Designing a minibinder against a RelE/ParE family toxin

A tyrosine on a strand of the target, lying near a leucine-rich helix, marks this binding site. The target is a type II toxin-antitoxin system RelE/ParE family toxin from Bradyrhizobium, possibly just one domain of it, and the binder has 78 residues. Nothing here has been assayed: all structures and effects on binding are a model's predictions.

Target sequence: MRPKLKSRRLGPNTACEYRYTLPALADLDSILTYISATSPQGAERVQRRIRDVIALLLVQPEIGLRTDDPDIRRLTTTPHPFLIFFEIGNQEIIIHAIRHGARDPGGMPCARDPV

Starting binder: MLHVEIEITRRRNEDGVPVYEIFVRMRDTESGDAFNFYVEVPPDSDGVEQVIEFVRRLAAYQSSKPFVLEIYRSDADQ

Backbone model:
Amino acid sequence: MRPKLKSRRLGPNTACEYRYTLPALADLDSILTYISATSPQGAERVQRRIRDVIALLLVQPEIGLRTDDPDIRRLTTTPHPFLIFFEIGNQEIIIHAIRHGARDPGGMPCARDPV
Amino acid sequence: MLHVEIEITRRRNEDGVPVYEIFVRMRDTESGDAFNFYVEVPPDSDGVEQVIEFVRRLAAYQSSKPFVLEIYRSDADQ
């Protein structure tokens, strides 16, 4: 008797539907809180960008790069470089972690800038 | 106006382990945009409160718009 497990998310839902793990939600909260301290509008833009990137993963999850963990993929957002670590589940995307990117690509590596 | 609904459901996952599923539904009533996600947390209440507080901050950061937040619990069929 398995009446509802598979169908609970199969309704006529056309909006983005995905799952955050609690650590991933905490990552997002920390990122947005940090940005909002100086730029509430910036925090809103980052939130919207992350949402839009996740919506793309719902349609085309294979754009994520594989990691050493066979269940986990990663994707870098642009122009705000955040790393999104996710898993492709059954009819859902599971967000495991969100981290700041290591570097802003807008800064050419001092190739042009004399010090 | 931003309408935010949090639905907290206690259920058992595929392995029979009890969890809370917290569904968050955010809708901008002017544009019709919707943003829905959910979180599974252990059955202790600290995870539930953490999610609720995050959603409050998320709604506040999104907007100079007023928002409405509704929170309710439901039981899933077993």

The binder's third strand pairs with the target's strand through backbone hydrogen bonds from Tyr38 to the target's Tyr18 and Tyr20. The binder's first helix lies against the target's Leu25, Leu28, Asp29, Leu32 and Thr33. Every substitution is made in the binder, on the running best, which at first is the starting design.

1. Problem: His3, on the binder's first strand, has no lasting contact with the target. How does H3F alter recognition? Solution: Predicted recognition is essentially unchanged, and the substitution is dropped. Phe3 also stays clear of the target, which probably explains the indifference, although contacts made by the binder's Val39 and Glu40 lapse.

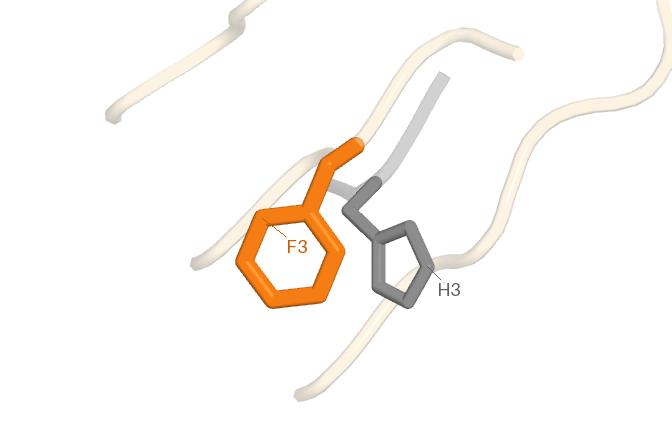
H3F, with no target residue near enough to draw; close-ups show old side chains in gray, new ones in orange and target residues in blue. Here and below, any dashes link polar atoms that lie close in one sampled model; the description keeps to bonds found in a majority of the models.

2. Problem: The binder's Phe37 rests against the target's Tyr18, Tyr20 and Leu25, while Gln62, on its helix, grazes the target's Glu44 and Gln47. Is F37M/Q62E worth making? Solution: Probably not; binding is predicted to fall sharply, and the mutant cannot be placed reliably on the target. Losing a ring from a hydrophobic patch could be responsible, as could bringing an acid near Glu44.

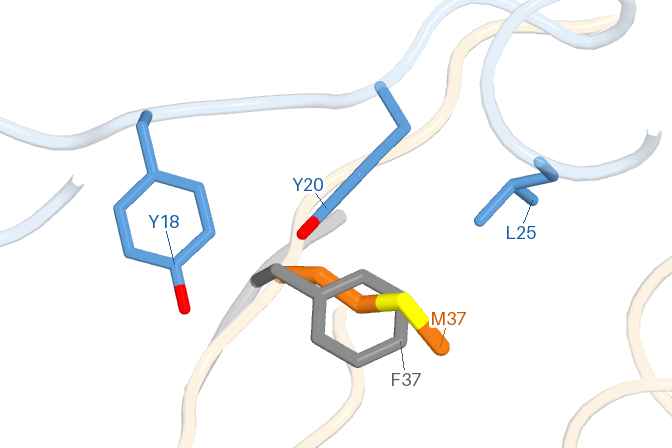
F37M with the target's Tyr18, Tyr20 and Leu25.

3. Problem: Gln62 only brushes the target's Glu44 and Gln47. True or false: Q62M alone makes a weaker binder. Solution: False; predicted binding barely shifts, and the starting design stays. Met62 settles against Gln47, while the binder's Val39 leaves the target's Tyr20. Position 62 seems not to need its amide.

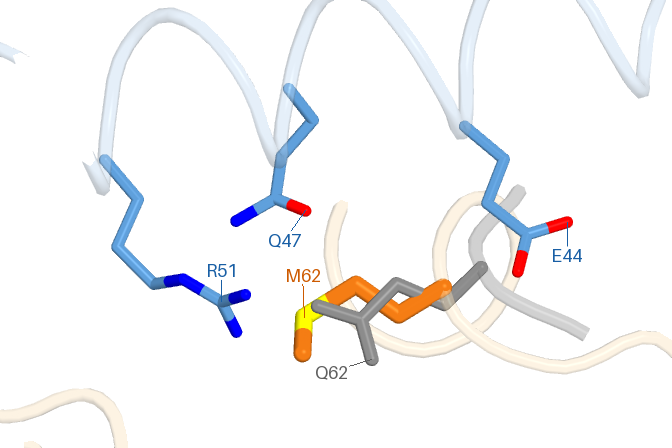
Q62M with the target's Glu44, Gln47 and Arg51.

4. Problem: Phe37 and Gln62 sit as before, and the binder's Tyr61 lies over the target's Leu32, Thr33 and Ser36, hydrogen bonding to Thr33. Relative to the running best, is F37Y/Y61R/Q62M tighter or looser? Solution: Tighter, by prediction, and it becomes the running best. Tyr37 meets the target's Tyr20, Leu25 and Leu28 and hydrogen bonds to Gln47. Arg61 keeps the Thr33 bond and adds a salt bridge to the target's Asp29, while Met62 skims Gln47. The binder shifts, pairing its Asp33 with the target's Arg51. The new polar links may help, but no single substitution can take the credit.

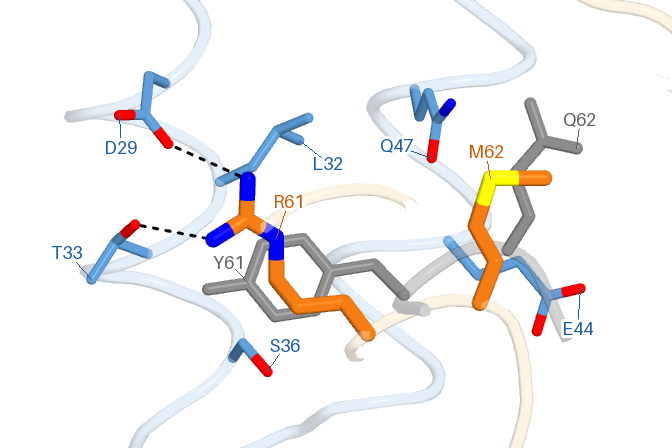
Y61R and Q62M with the target's Asp29, Leu32, Thr33, Ser36, Glu44 and Gln47.

5. Problem: Phe54, on the binder's helix, presses against the target's Leu25, Leu28 and Asp29. How does F54L alter recognition? Solution: Recognition is predicted to improve, and this mutant becomes the running best. Leu54 touches the target's Leu25, Ala26 and Asp29, and the binder's Leu58 takes over Leu28, though some contacts elsewhere are lost. The smaller side chain probably lets the helices fit together more comfortably.

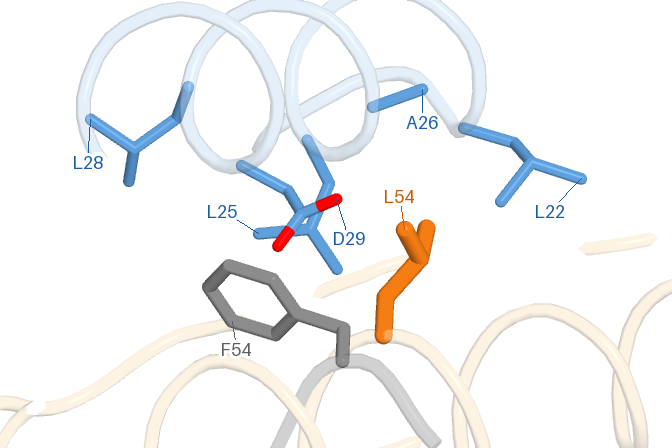
F54L with the target's Leu22, Leu25, Ala26, Leu28 and Asp29.

6. Problem: The binder's Thr9 lies off the interface, and its third-strand Val39 leans on the target's Tyr20. Is T9N/V39T worth making? Solution: Probably not; binding is predicted to fall. Asn9 stays out of contact. Thr39 hydrogen bonds to the Tyr20 backbone and touches the target's Leu25, but the binder's Leu58 loses Leu28. A hydroxyl may suit this greasy spot poorly, or asparagine may unsettle the first strand.

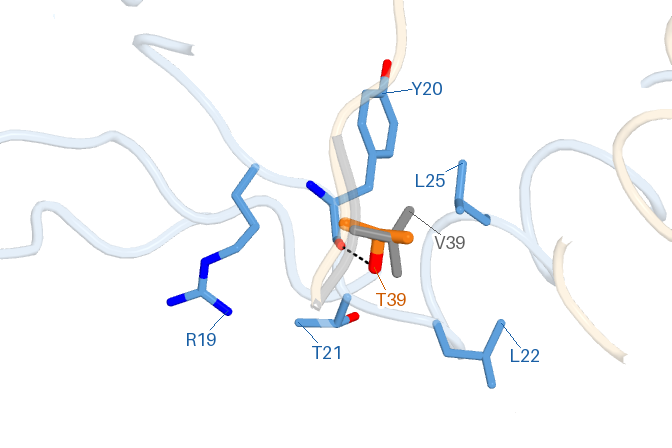
V39T with the target's Arg19, Tyr20, Thr21, Leu22 and Leu25.

7. Problem: The binder's Tyr37 hydrogen bonds to the target's Gln47, its helical Gln50 touches Leu22, and its Arg61 pairs with Asp29. True or false: Y37W/Q50E/R61Y makes a weaker binder. Solution: True, it is predicted to be weaker. Trp37 covers the target's Tyr18, Tyr20 and Leu25 without the Gln47 bond, Glu50 loses touch, and Tyr61 keeps the target's Thr33 but not the salt bridge. The binder also moves, parting its Asp33 from the target's Arg48. Any of these losses could contribute.

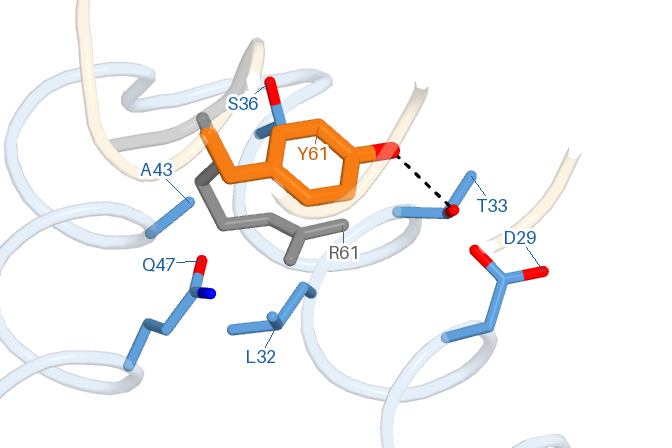
R61Y, with the old binder overlaid on the new pose, near the target's Asp29, Leu32, Thr33, Ser36 and Gln47.

8. Problem: The binder's Asn36 makes a backbone hydrogen bond with the target's Tyr18, and Arg61 holds the target's Asp29 and Thr33. Relative to the running best, is N36A/R61H tighter or looser? Solution: Looser, in the prediction. Ala36 only grazes Tyr18, while His61 hydrogen bonds to both Asp29 and Thr33. The cost could lie in looser strand pairing or in the missing salt bridge.

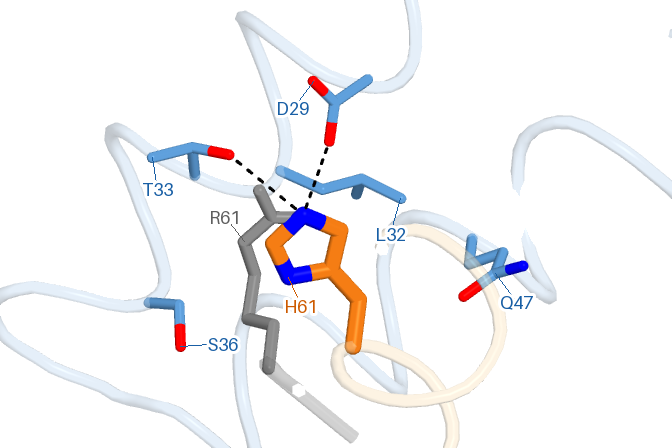
R61H with the target's Asp29, Leu32, Thr33, Ser36 and Gln47.

9. Problem: Arg61 forms a salt bridge with the target's Asp29 and reaches across Leu32, Thr33 and Ser36. How does R61H by itself alter recognition? Solution: Predicted recognition is about the same, and arginine stays. His61 again hydrogen bonds to Asp29 and Thr33, apparently an adequate exchange. That points to N36A as the likely cost in the previous mutant.

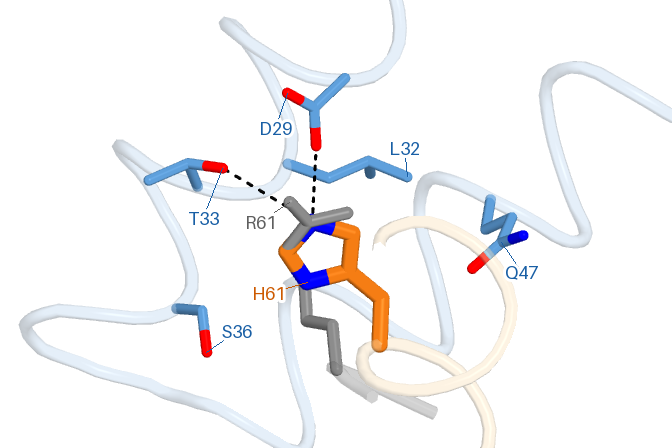
R61H alone, with the target's Asp29, Leu32, Thr33, Ser36 and Gln47.

10. Problem: The binder's Glu7 is away from the target, its third-strand Phe35 lies against the target's Gln47, Arg48 and Arg51, and its Asn36 bonds to Tyr18. Is E7A/F35L/N36S worth making? Solution: Probably not; a large loss of binding is predicted. Ala7 touches nothing on the target, Leu35 misses Arg48, and the binder's new Ser36 lacks the Tyr18 bond. Weakening adjacent strand positions together may compound the damage.

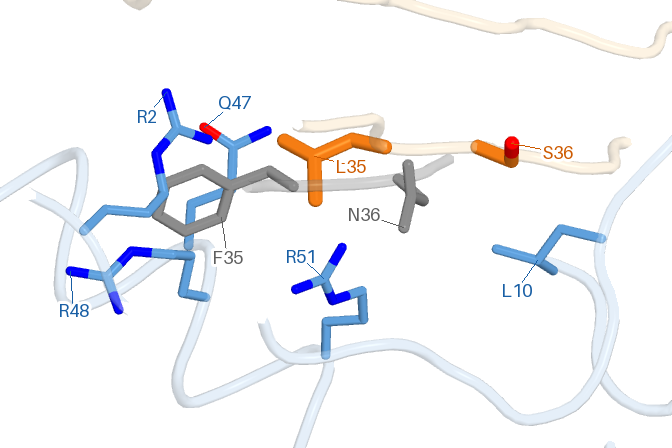
F35L and N36S with the target's Arg2, Leu10, Gln47, Arg48 and Arg51.

11. Problem: The ring of Phe35 spans the target's Gln47, Arg48 and Arg51. True or false: F35T makes a weaker binder. Solution: True, predicted binding weakens. Thr35 hydrogen bonds to Arg51 but reaches neither of the others. A broad aromatic face suits arginine's long chain and flat charged tip, and a small polar group apparently cannot replace it.

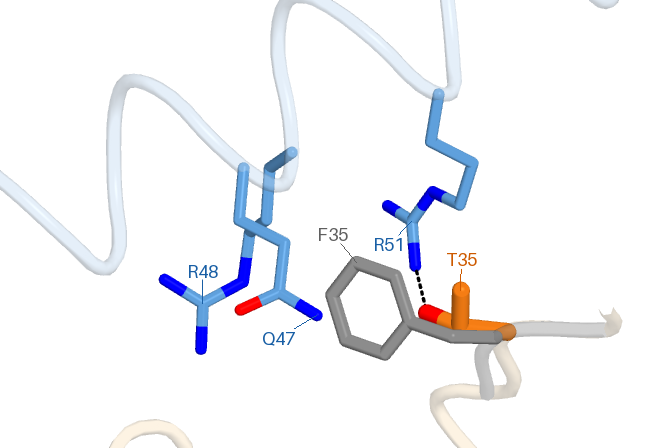
F35T with the target's Gln47, Arg48 and Arg51.

12. Problem: The binder's Glu7 makes no contact, its first-strand Arg11 lies against the target's like-charged Arg8, and Phe35 sits as before. Relative to the running best, is E7V/R11S/F35L tighter or looser? Solution: Looser, as modelled. Val7 and Ser11 stand clear of the target, and Leu35 again misses Arg48. Any relief from repulsion is not enough. The lost ring is a plausible cause, in keeping with F35T, though it is not isolated here.

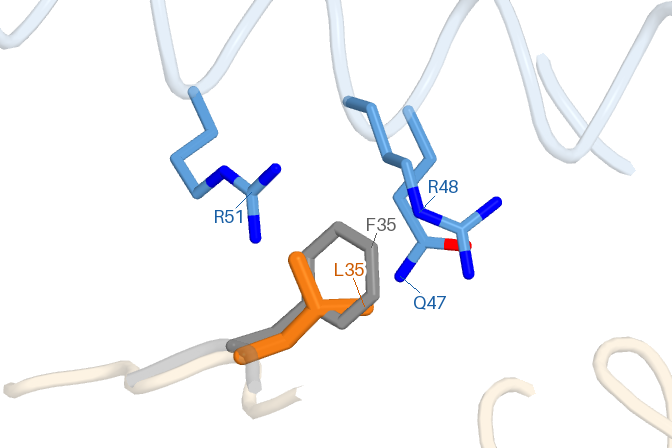
F35L with the target's Gln47, Arg48 and Arg51.

13. Problem: Thr9 remains off the interface and Val39 remains against the target's Tyr20. How does T9N/V39A alter recognition? Solution: Predicted recognition worsens greatly. Asn9 makes no contact, Ala39 scarcely reaches the target's Tyr20 and Leu25, and the binder shifts. Mutant 6 differs only in having threonine at 39 and loses less, so a branched side chain of valine's size probably matters here.

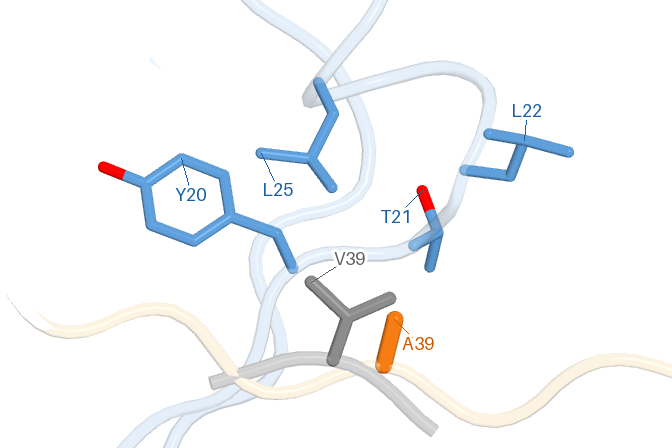
V39A with the target's Tyr20, Thr21, Leu22 and Leu25.

14. Problem: The binder's Asp33, on the third strand, forms salt bridges with the target's Arg48 and Arg51. Its helical Arg57 pairs with the target's Asp29 and hydrogen bonds to Thr33. Is D33E/R57L worth making? Solution: Probably not; binding is expected to fall. Glu33 keeps its salt bridges and lies against both arginines, whereas Leu57 merely touches Asp29. The loss of Arg57's polar links is the likelier cause.

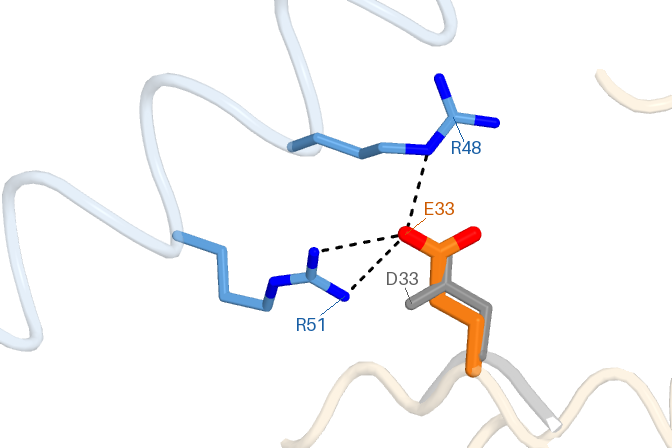
D33E with the target's Arg48 and Arg51.

15. Problem: The binder's Ala34 hydrogen bonds through its backbone to the target's Arg51. True or false: A34E makes a weaker binder. Solution: False; predicted binding hardly moves, and alanine stays. Glu34 keeps the bond but forms no salt bridge, so the side chain seems to matter little.

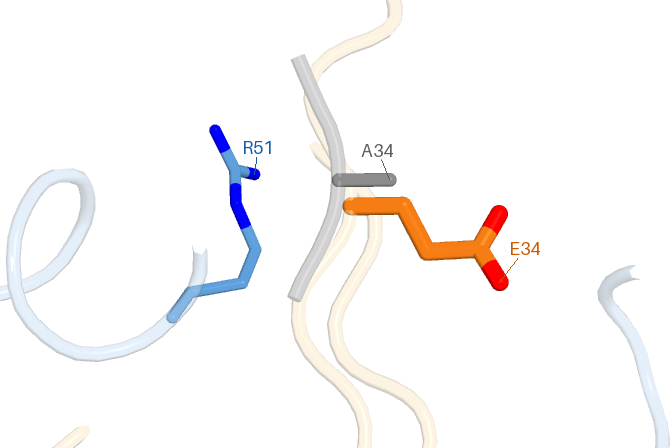
A34E with the target's Arg51.

16. Problem: The binder's Tyr37 bonds to the target's Gln47, its third-strand Glu40 rests on Arg19, and its Arg61 pairs with Asp29. Relative to the running best, is Y37F/E40R/R61D tighter or looser? Solution: Neither; predicted affinity roughly matches, and the mutant is set aside. Phe37 trades the target's Gln47 and Leu28 for Tyr18. Arg40 and Asp61 both sit near like charges, though Asp61 still hydrogen bonds to the target's Thr33. The binder shifts and its Phe35 finds the target's Tyr20 and Leu28, which may compensate, but the contacts do not fully explain this tolerance.

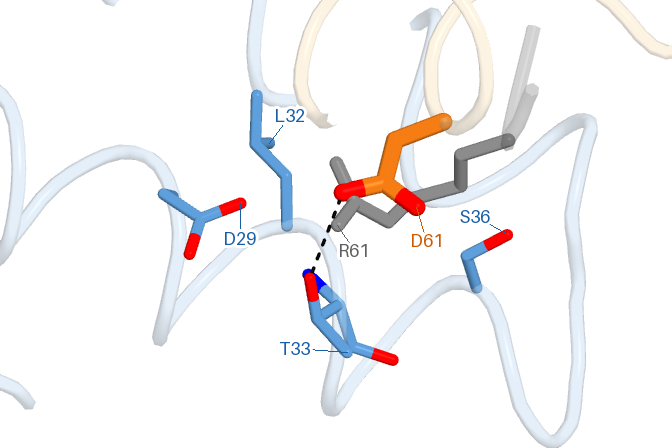
R61D with the target's Asp29, Leu32, Thr33 and Ser36.

17. Problem: Glu7 is off the interface, and Tyr37 lies among the target's Tyr20, Leu25 and Leu28, bonded to Gln47. How does E7L/Y37F alter recognition? Solution: No real change is predicted, and the running best stands. Leu7 makes no contact, and Phe37 covers the target's Tyr18, Tyr20 and Leu25. In the shifted pose, the binder's Tyr38 regains hydrogen bonds to the target's Tyr18 and Glu92. The hydroxyl at 37 therefore appears dispensable.

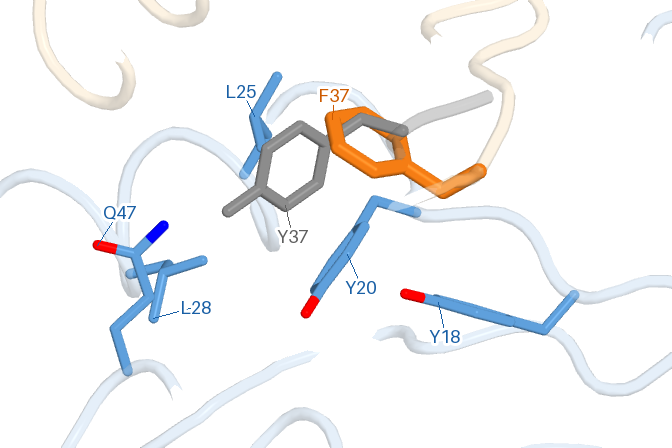
Y37F with the target's Tyr18, Tyr20, Leu25, Leu28 and Gln47.

18. Problem: Glu40 lies along the target's Arg19, without the salt bridge it had in the starting design. Is E40Y worth making? Solution: Not for binding; no change is expected, and it is dropped. Tyr40 rests on Arg19 too, suggesting that this contact does not depend on a negative charge.

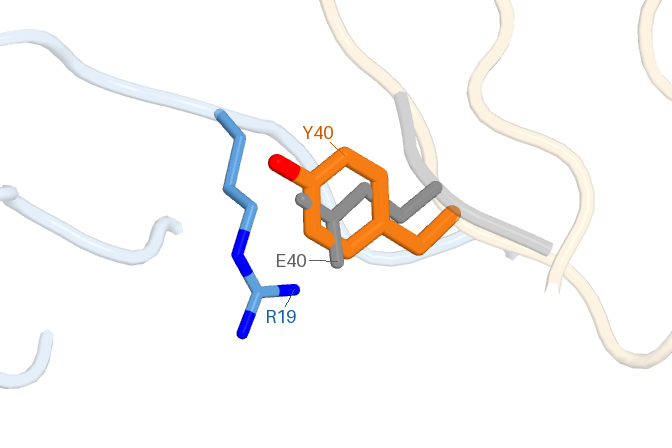
E40Y with the target's Arg19.

19. Problem: The binder's Asp33 pairs with the target's Arg48 and Arg51, and its Glu40 touches Arg19. True or false: D33E/E40I makes a weaker binder. Solution: False, it is predicted to be stronger and becomes the running best. Glu33 keeps its salt bridges and adds side-chain packing with Arg51, while Ile40 lies on Arg19. The binder shifts, returning its Val41 to the target's Leu22. Glutamate's reach and isoleucine's preference for strands may both help, but neither is tested alone. The result adds to the suspicion that R57L is the cost in mutant 14.

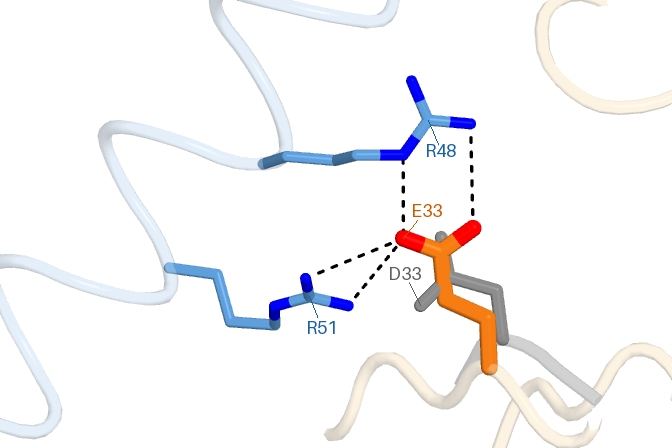
D33E with the target's Arg48 and Arg51.

The best design overall is this last mutant, which carries D33E/F37Y/E40I/F54L/Y61R/Q62M. It is predicted to bind far better than the start, and its interface is modelled with confidence.

Final binder: MLHVEIEITRRRNEDGVPVYEIFVRMRDTESGEAFNYYVIVPPDSDGVEQVIELVRRLAARMSSKPFVLEIYRSDADQ

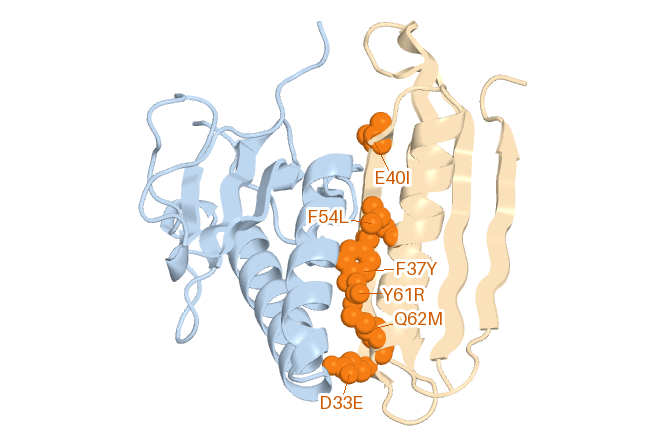
The whole final complex, with the target in pale blue, the binder in pale orange and side chains that differ from the start as orange spheres.

On the binder's third strand, the predictions favor backbone pairing with the target's Tyr18 and Tyr20, through Asn36 and Tyr38. They favor an acid at 33 and phenylalanine at 35, both facing the target's Arg48 and Arg51, and tyrosine or phenylalanine at 37 against its Tyr20 and Leu25. Valine is preferred at 39, even though it makes no firm contact in the final model. Position 40 accepts varied side chains against the target's Arg19, with isoleucine in the best design.

On the binder's helix, the predictions favor leucine over phenylalanine at 54, with Leu58 beside it, against the target's Leu25 and Leu28. They also favor keeping Arg57 for the target's Asp29 and Thr33. Position 61 is more forgiving, with histidine doing about as well as arginine.

The substitutions to avoid, by prediction, are those that remove the ring at 35, shrink Asn36 or Val39, or give up Arg57's polar links, along with the pair F37M/Q62E. Much of that evidence comes from mutants with several substitutions, so it is firmest for Phe35, where a substitution is tested alone.